# Antibody variants against rat serine protease HTR4

The target is the IGFBP N-terminal domain of rat serine protease HTR4: VSLPCPDACDPTRCPPLPSCSAGSALVPDRCGCCQVCAAVEGQECGGARGRPCVPGLRCGAPFSREPSGRAWLGTCGCA

The starting antibody Fv: VH: EVQLQQSGAELVKPGASVKLSCTASGFLIWARNIHWVKQRPEKGLEWIGRIIPVWDTAKYDPKFQDKATITADTSSNTAYLQLSSLTSEDTAVYYCAGQRYLELAYWGQGTTLTVSS VL: DIQMTQSPASLSASVGETVTITCRASGNIGKLLAWYQQKQGKSPQLLVYNANKLADGVPSRFSGSGSGTQYSLKINSLQPEDFGSYYCQHYKTLPYTFGGGTKLEIK

Backbone model:
């Protein structure tokens, strides 16, 4: 579903840490080396690095292709 | 205050399985990696594996790949270590630990497992 | 897998002395290394992370150093409460292995 994780963690290659939206928090990315903000309702989720939804929401339609073309983006919502 | 509270001591027979628990308070485990560490009597620390609860993905030291299963239940804020096909080599204290950056900043009090015929 | 070789395995020293414990990694770990202290009967506690950064509440007499494959923990002006075991751990690549430990006894 997503790109394979690198064998080694290089924290200097992690994206800059953003401020997360209200109701969100920084969480480990899919590979466990870097952090991303969890997506709240209406925000995009998924993608190559994998952005999860906050607890209680699911990553679903509508879907779109990430600009890189490598992965799908969904939208966090109920049910 | 951040705490990891582990389940109580276990005495089990060879061949059985056991499931150890690690409950967090003061933080939500879905946002942190949880690690498990083994320490046999008079031995050092051995890294077993870790889970990323938000992704429900676990990785293990190959030595423990067929012995250990790490899971998490974010609704109860609890991580678990299941050990199967127990032998005397599994007699140890087992720690859960919470990751801060990449290092293990928060440690549970440990659970003693004794495997005895 | 990266192996951590920790030395010495045991060490005896007097209060007020300075001691150094070392860890050697079998491959470059880029300062992705932590030091832990474990007092008898207790859980490990984080002392140093990323090779040279002190964890909150750790006395300044502790310091970490190193790069590449060679790392050290230094304890200046040893105190009675410093006895116990010390472990290094790398977190560069899975598995995140520990060193064999150093038991520090105060004379």
């Amino acid at each position: 579903v997503s790109l394979p994780c690198p064998d080694a963690c290089d924290p200097t290659r992690c994206p800059p840490l953003p401020s997360c939206s209200a109701g969100s928090a920084l969480v480990p990315d899919r590979c466990g080396c870097c952090q991303v903000c969890a997506a709240v309702e209406g925000q995009e989720c998924g993608g190559a690095r994998g952005r999860p939804c906050v607890p209680g929401l699911r990553c679903g339609a509508p879907f779109s292709r990430e600009p890189s073309g490598r992965a799908w983006l969904g939208t966090c919502g109920c049910a | 205050e951040v705490q990891l509270q582990q389940s109580g001591a276990e005495l089990v027979k060879p061949g059985a399985s056991v499931k150890l628990s690690c409950t967090a308070s003061g933080f939500l485990i879905w946002a942190r990696n949880i690690h498990w560490v083994k320490q046999r009597p008079e031995k050092g620390l051995e890294w077993i594996g870790r889970i990323i609860p938000v992704w429900d993905t676990a990785k293990y030291d190959p030595k423990f790949q067929d012995k250990a299963t790490i899971t998490a239940d974010t609704s109860s804020n609890t991580a678990y270590l299941q050990l199967s096909s127990l032998t005397s080599e599994d007699t140890a204290v087992y720690y859960c630990a919470g990751q801060r950056y990449l290092e293990l900043a928060y440690w549970g009090q440990g659970t003693t497992l004794t495997v005895s015929s | 897998d990266i192996q951590m070789t920790q030395s010495p395995a045991s060490l005896s020293a007097s209060v007020g002395e300075t001691v150094t414990i070392t860890c050697r990694a079998s491959g470059n770990i880029g300062k992705l290394l932590a030091w832990y202290q474990q007092k008898q009967g207790k859980s490990p506690q984080l002392l140093v992370y990323n090779a040279n950064k002190l964890a909150d509440g750790v006395p300044s007499r502790f310091s970490g150093s190193g790069s590449g494959t060679q790392y050290s923990l230094k304890i200046n002006s040893l105190q009675p409460e410093d006895f116990g075991s010390y472990y290094c751990q790398h977190y560069k690549t899975l598995p995140y292995t520990f060193g064999g430990g150093t038991k520090l006894e105060i004379k």

All structures and effects on binding described here are computed rather than measured.

## H:R50W and H:W55F

Combining H:R50W with H:W55F is predicted to be severely harmful (H: and L: mark the antibody's heavy and light chains, each numbered sequentially; target residues are unprefixed). In the starting design, H:R50 only grazes C31, but H:W55 in CDR-H2 hydrogen-bonds to the backbone of P28 and D29 and lies against D29, R30 and G50–P52. Phenylalanine lacks the indole NH that can donate such bonds. This may explain why the mutant has no reliable pose, although either change could be responsible.

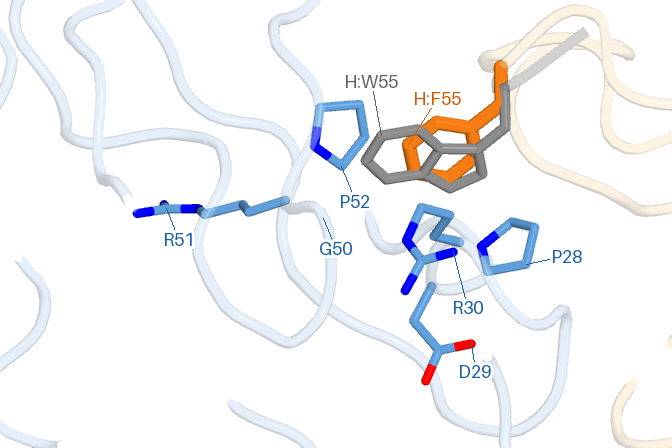
H:W55F beside P28–R30 and G50–P52, with the old side chain gray, the new one orange and target residues blue. Only one of the repeated predictions is pictured each time, with dashes for its possible hydrogen bonds; only those that persist from model to model count as bonds in the text.

## H:N33Y and H:I52T

H:N33Y with H:I52T is also predicted to be very harmful. Both original residues rest on P28, in a target strand, and the mutant cannot be placed with confidence. Tyrosine may crowd the proline, while threonine offers it less nonpolar surface.

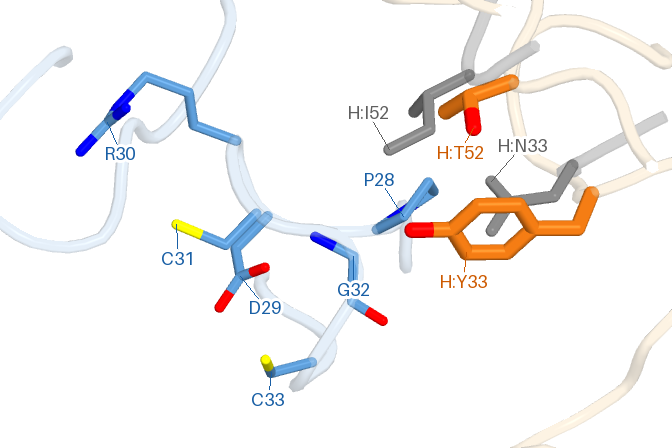
H:N33Y and H:I52T near target residues P28–C33.

## H:I52L, L:K92R and L:Y96W

The changes H:I52L, L:K92R and L:Y96W are together predicted to be harmless, though no improvement. H:L52 leaves P28 and merely brushes D29–G32, while H:V54 picks up the proline. In CDR-L3, L:R92 keeps the lysine's main-chain bond with C9, adds a hydrogen bond to that backbone and touches A8. Neither aromatic at L:96 engages the target steadily. The starting design remains the running best.

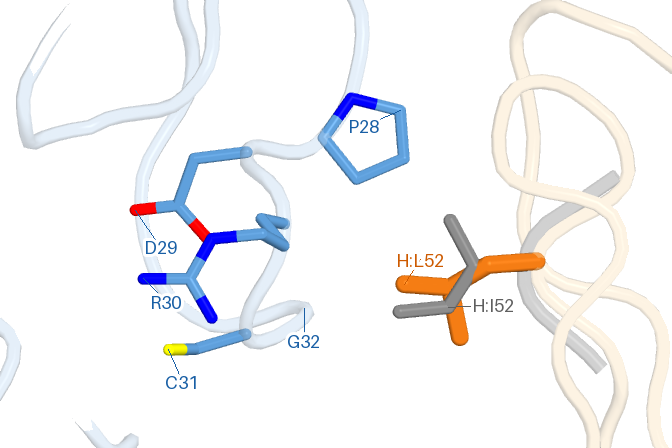
H:I52L alongside P28–G32.

## H:W55F and L:Y91D

Pairing H:W55F with L:Y91D is predicted to be strongly harmful, leaving no dependable pose. L:Y91 originally has only a glancing contact with C9, whereas H:W55 is extensively engaged. The recurrence of H:W55F in a large loss suggests that the tryptophan matters, but the new aspartate could carry its own penalty.

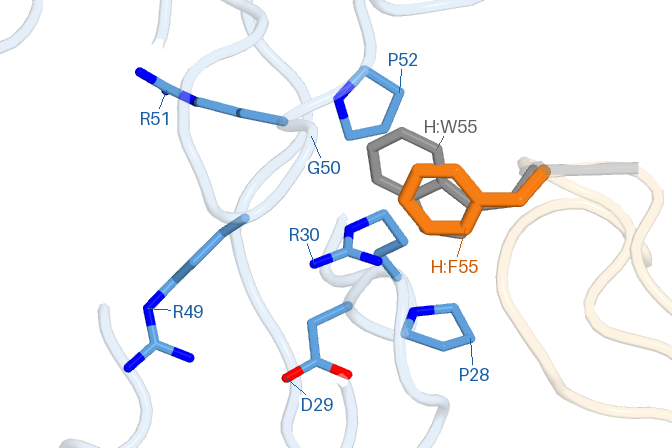
H:W55F among P28–R30 and R49–P52.

## H:N33W, H:Q99L and L:L94K

The mutant carrying H:N33W, H:Q99L and L:L94K is predicted to be harmless and is not retained. H:W33 keeps the P28 contact and extends to G32, so bulk alone is unlikely to explain the result with tyrosine. Meanwhile, the faint contacts of H:Q99 with G32 and L:L94 with D7 disappear, and H:L102 releases C9. Gains and losses may cancel.

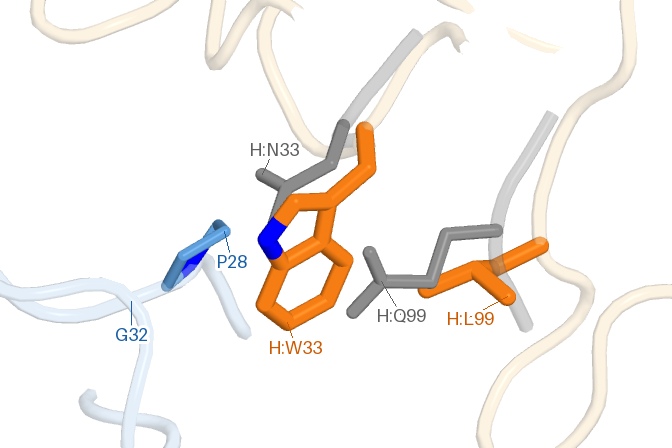
H:N33W and H:Q99L with P28 and G32.

## L:T93S

On its own, L:T93S is predicted to be harmless. Serine sits against the loop residue A8 as threonine does, which suggests that the methyl group contributes little. With nothing gained, threonine stays.

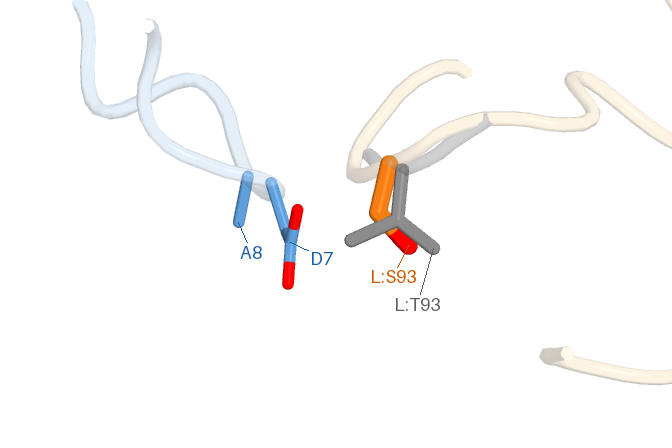
L:T93S next to D7 and A8.

## H:N33R, H:I52Q and L:L32Y

A very harmful effect is predicted for H:N33R, H:I52Q and L:L32Y together. The heavy-chain changes put long, polar side chains where the original residues meet P28, and tyrosine replaces the leucine lying on P11 in a target helix. No credible pose emerges. A proline ring offers no partner for buried polar groups, a plausible cause that cannot be separated from the light-chain change.

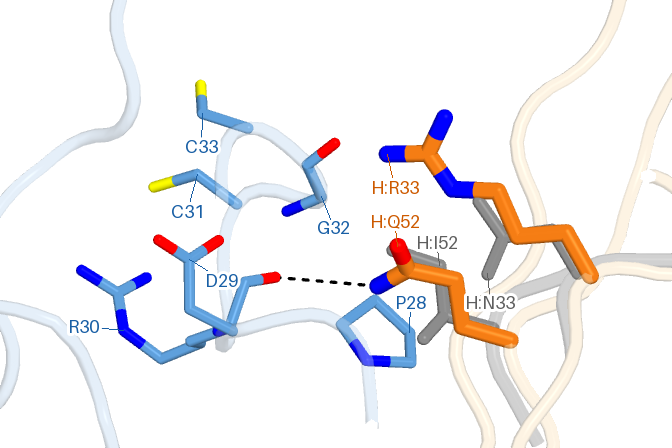
H:I52Q and H:N33R near P28–C33.

## H:V54I and L:K92R

H:V54I combined with L:K92R is predicted to be helpful, and this mutant becomes the running best. Valine contacts only P52, whereas isoleucine, larger by a methylene group, also reaches V27 and P55, a nonpolar patch well suited to it. L:R92 touches A8 and hydrogen-bonds to the C9 backbone, though the earlier main-chain pairing is gone. Elsewhere, H:W30 trades A38 for A25 and H:I52 gains G32. Because L:K92R previously appeared in a neutral mutant, isoleucine is the likelier contributor, but it is not tested alone.

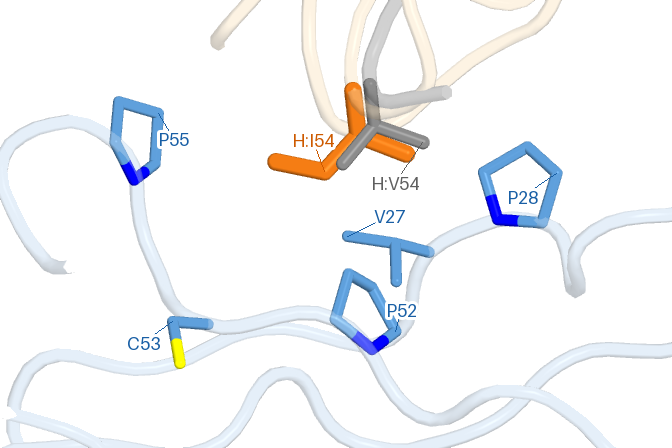
H:V54I with V27, P28, P52, C53 and P55.

## H:R50M

The single change H:R50M is predicted to be harmful, so arginine is kept. Its light touch on C31 vanishes with methionine, H:I52 loses G32, and H:W30 gains S24. Such modest differences do not fully explain the loss. The charged guanidinium group may complement the nearby target backbone or help position neighboring side chains.

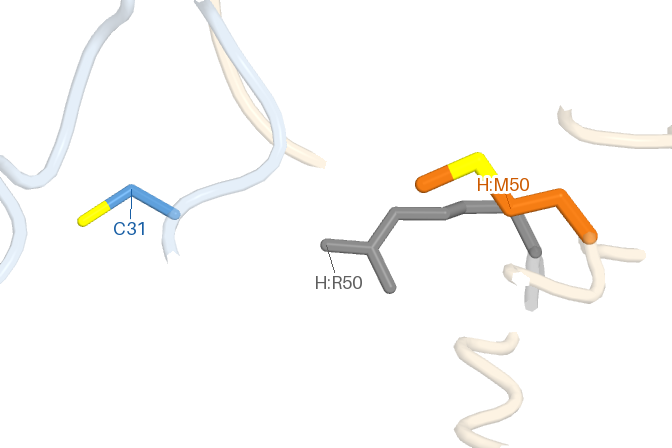
H:R50M near C31.

## H:N33I

Introduced alone, H:N33I is predicted to be helpful and is carried into the running best. Asparagine contacts P28, while isoleucine covers both P28 and G32, taking over the glycine from H:I52. A compact hydrocarbon in CDR-H1 probably suits this surface because it can lie against proline and glycine without the cost of burying an amide. Tryptophan reaches the same residues, but its companion changes prevent a direct comparison.

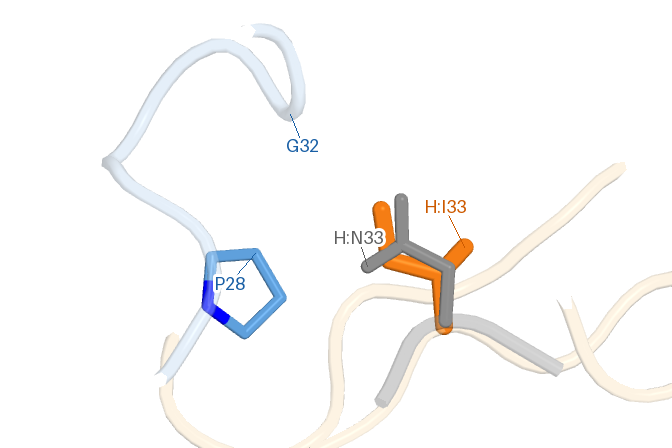
H:N33I beside P28 and G32.

## H:A31E, H:T57I and H:Y101G

Together, H:A31E, H:T57I and H:Y101G are predicted to be helpful, and all three enter the running best. H:A31 only skims L26–P28, whereas glutamate settles against A25, a contact that offers no charge pairing. H:I57 reaches R30, which threonine does not hold, perhaps by meeting the arginine's aliphatic stem. Neither residue at H:101 in CDR-H3 makes a lasting contact. H:R50 now hydrogen-bonds to the C31 backbone, while H:W55 loses its bond to D29. The benefit cannot be assigned to any one change.

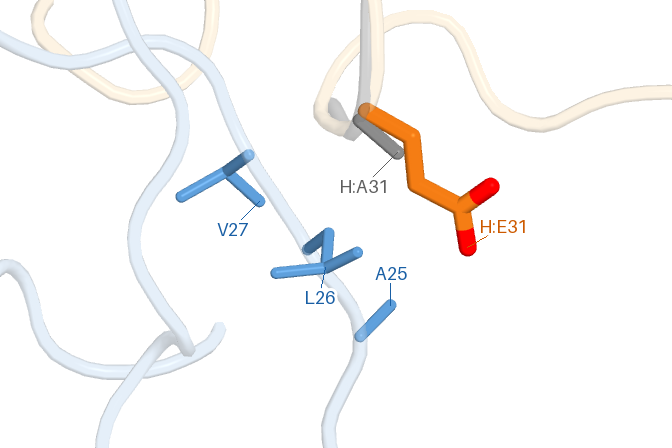
H:A31E beside A25, L26 and V27.

## H:R32Y, H:I52L and H:A105K

The combination of H:R32Y, H:I52L and H:A105K is predicted to be harmless, leaving the running best as it is. Tyrosine at H:32 grazes P28 just as arginine does, and H:105 makes no steady contact in either form. H:L52 keeps P28 and adds R30 and G32, so broader contact does not necessarily improve the prediction.

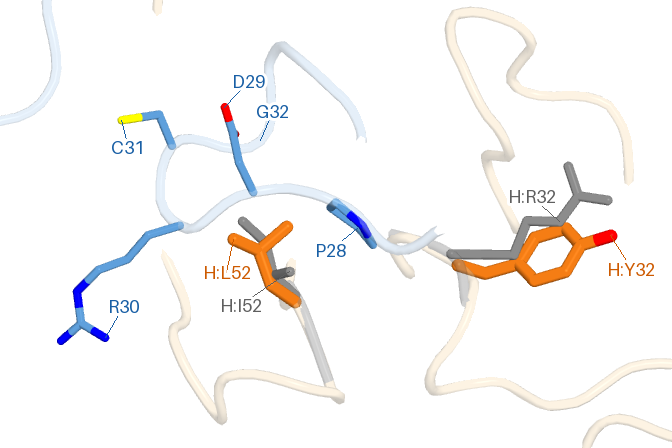
H:I52L and H:R32Y with P28–G32.

## H:R100Y and L:Y96W

For H:R100Y with L:Y96W, the predicted effect is harmless but brings no gain, and neither is adopted. These CDR3 positions lack persistent target contacts before and after, so the added aromatic surface apparently finds nothing to cover.

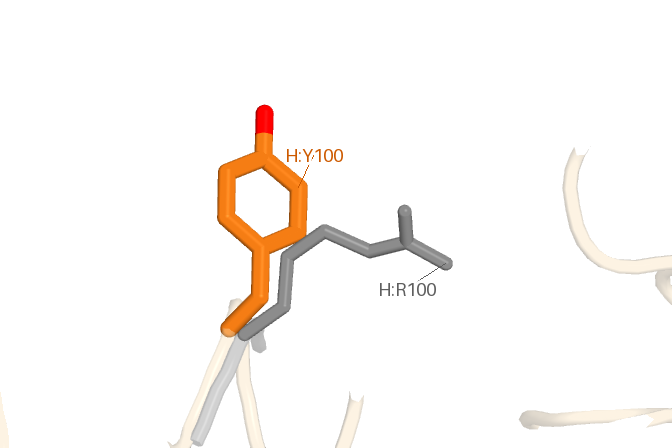
H:R100Y, with no target residue close enough to be drawn.

## H:I34M and H:I52L

H:I34M accompanied by H:I52L is predicted to be harmless, and the running best stands. H:34 holds no target residue as either isoleucine or methionine. At H:52, leucine exchanges the P28 contact for R30. The shift may be tolerated because H:I33 also covers the proline.

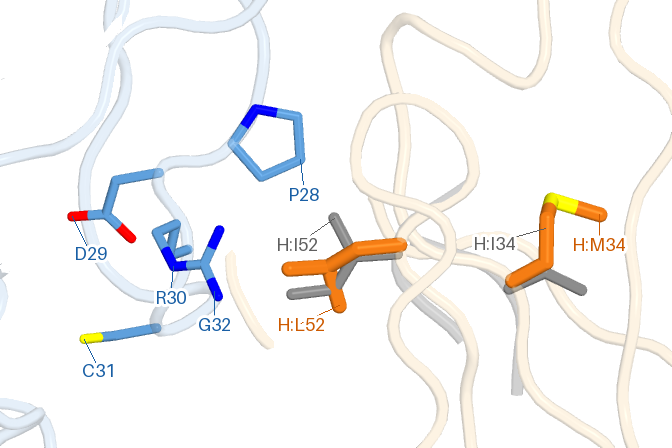
H:I52L and H:I34M near P28–G32.

## H:I52L

By itself, H:I52L is predicted to be harmless and is not taken up. Leucine retains P28 and adds R30. Its contacts vary among the mutants that carry it, yet the outcome stays neutral, suggesting that nonpolar character matters more here than exact branching.

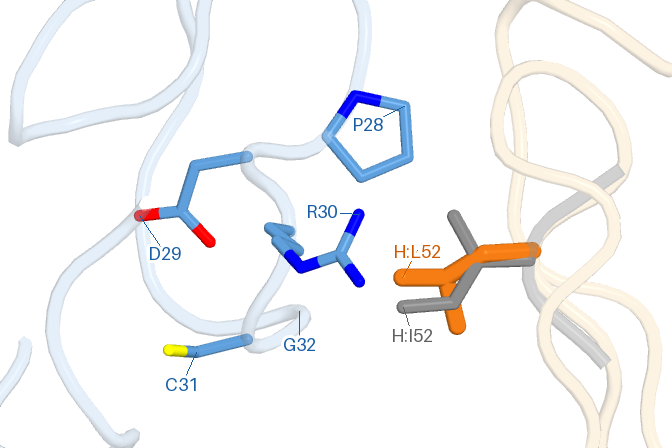
H:I52L beside P28–G32.

## The final design and what the target favors

The best design overall carries H:A31E, H:N33I, H:V54I, H:T57I, H:Y101G and L:K92R. It has a confidently modelled interface and is predicted to bind far better than the starting antibody.

The final sequence: VH: EVQLQQSGAELVKPGASVKLSCTASGFLIWERIIHWVKQRPEKGLEWIGRIIPIWDIAKYDPKFQDKATITADTSSNTAYLQLSSLTSEDTAVYYCAGQRGLELAYWGQGTTLTVSS VL: DIQMTQSPASLSASVGETVTITCRASGNIGKLLAWYQQKQGKSPQLLVYNANKLADGVPSRFSGSGSGTQYSLKINSLQPEDFGSYYCQHYRTLPYTFGGGTKLEIK

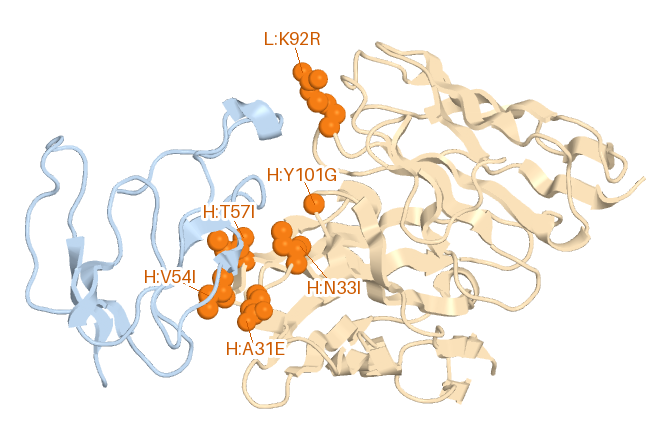
The whole final complex, with the target pale blue, the antibody pale orange and side chains that differ from the start as orange spheres.

The predictions favor an interface carried by CDR-H1 and CDR-H2, with nonpolar side chains around the target's prolines. Isoleucine at H:33 covers P28 and G32 and is the only change shown to help in isolation. Isoleucine and leucine serve equally at H:52. H:I54 and H:W30 share the patch formed by V27 and P55, extending to P52 and to A25 and V54, respectively. H:E31 on A25 and H:I57 on R30 broaden the contact, although their individual value is unresolved.

The favored polar contacts are with the target's backbone: H:W55 bonds to P28 while lying against D29, R30 and G50–P52, and H:R50 bonds to C31. The light chain has a smaller role, meeting A8 through L:R92 and L:T93, where serine also suffices.

The predictions argue against methionine at H:50 and, less certainly because the changes come in combination, against phenylalanine at H:55 and polar replacements at H:33 and H:52. Larger aromatic groups at positions without target contact, such as H:100 and L:96, offer no predicted advantage.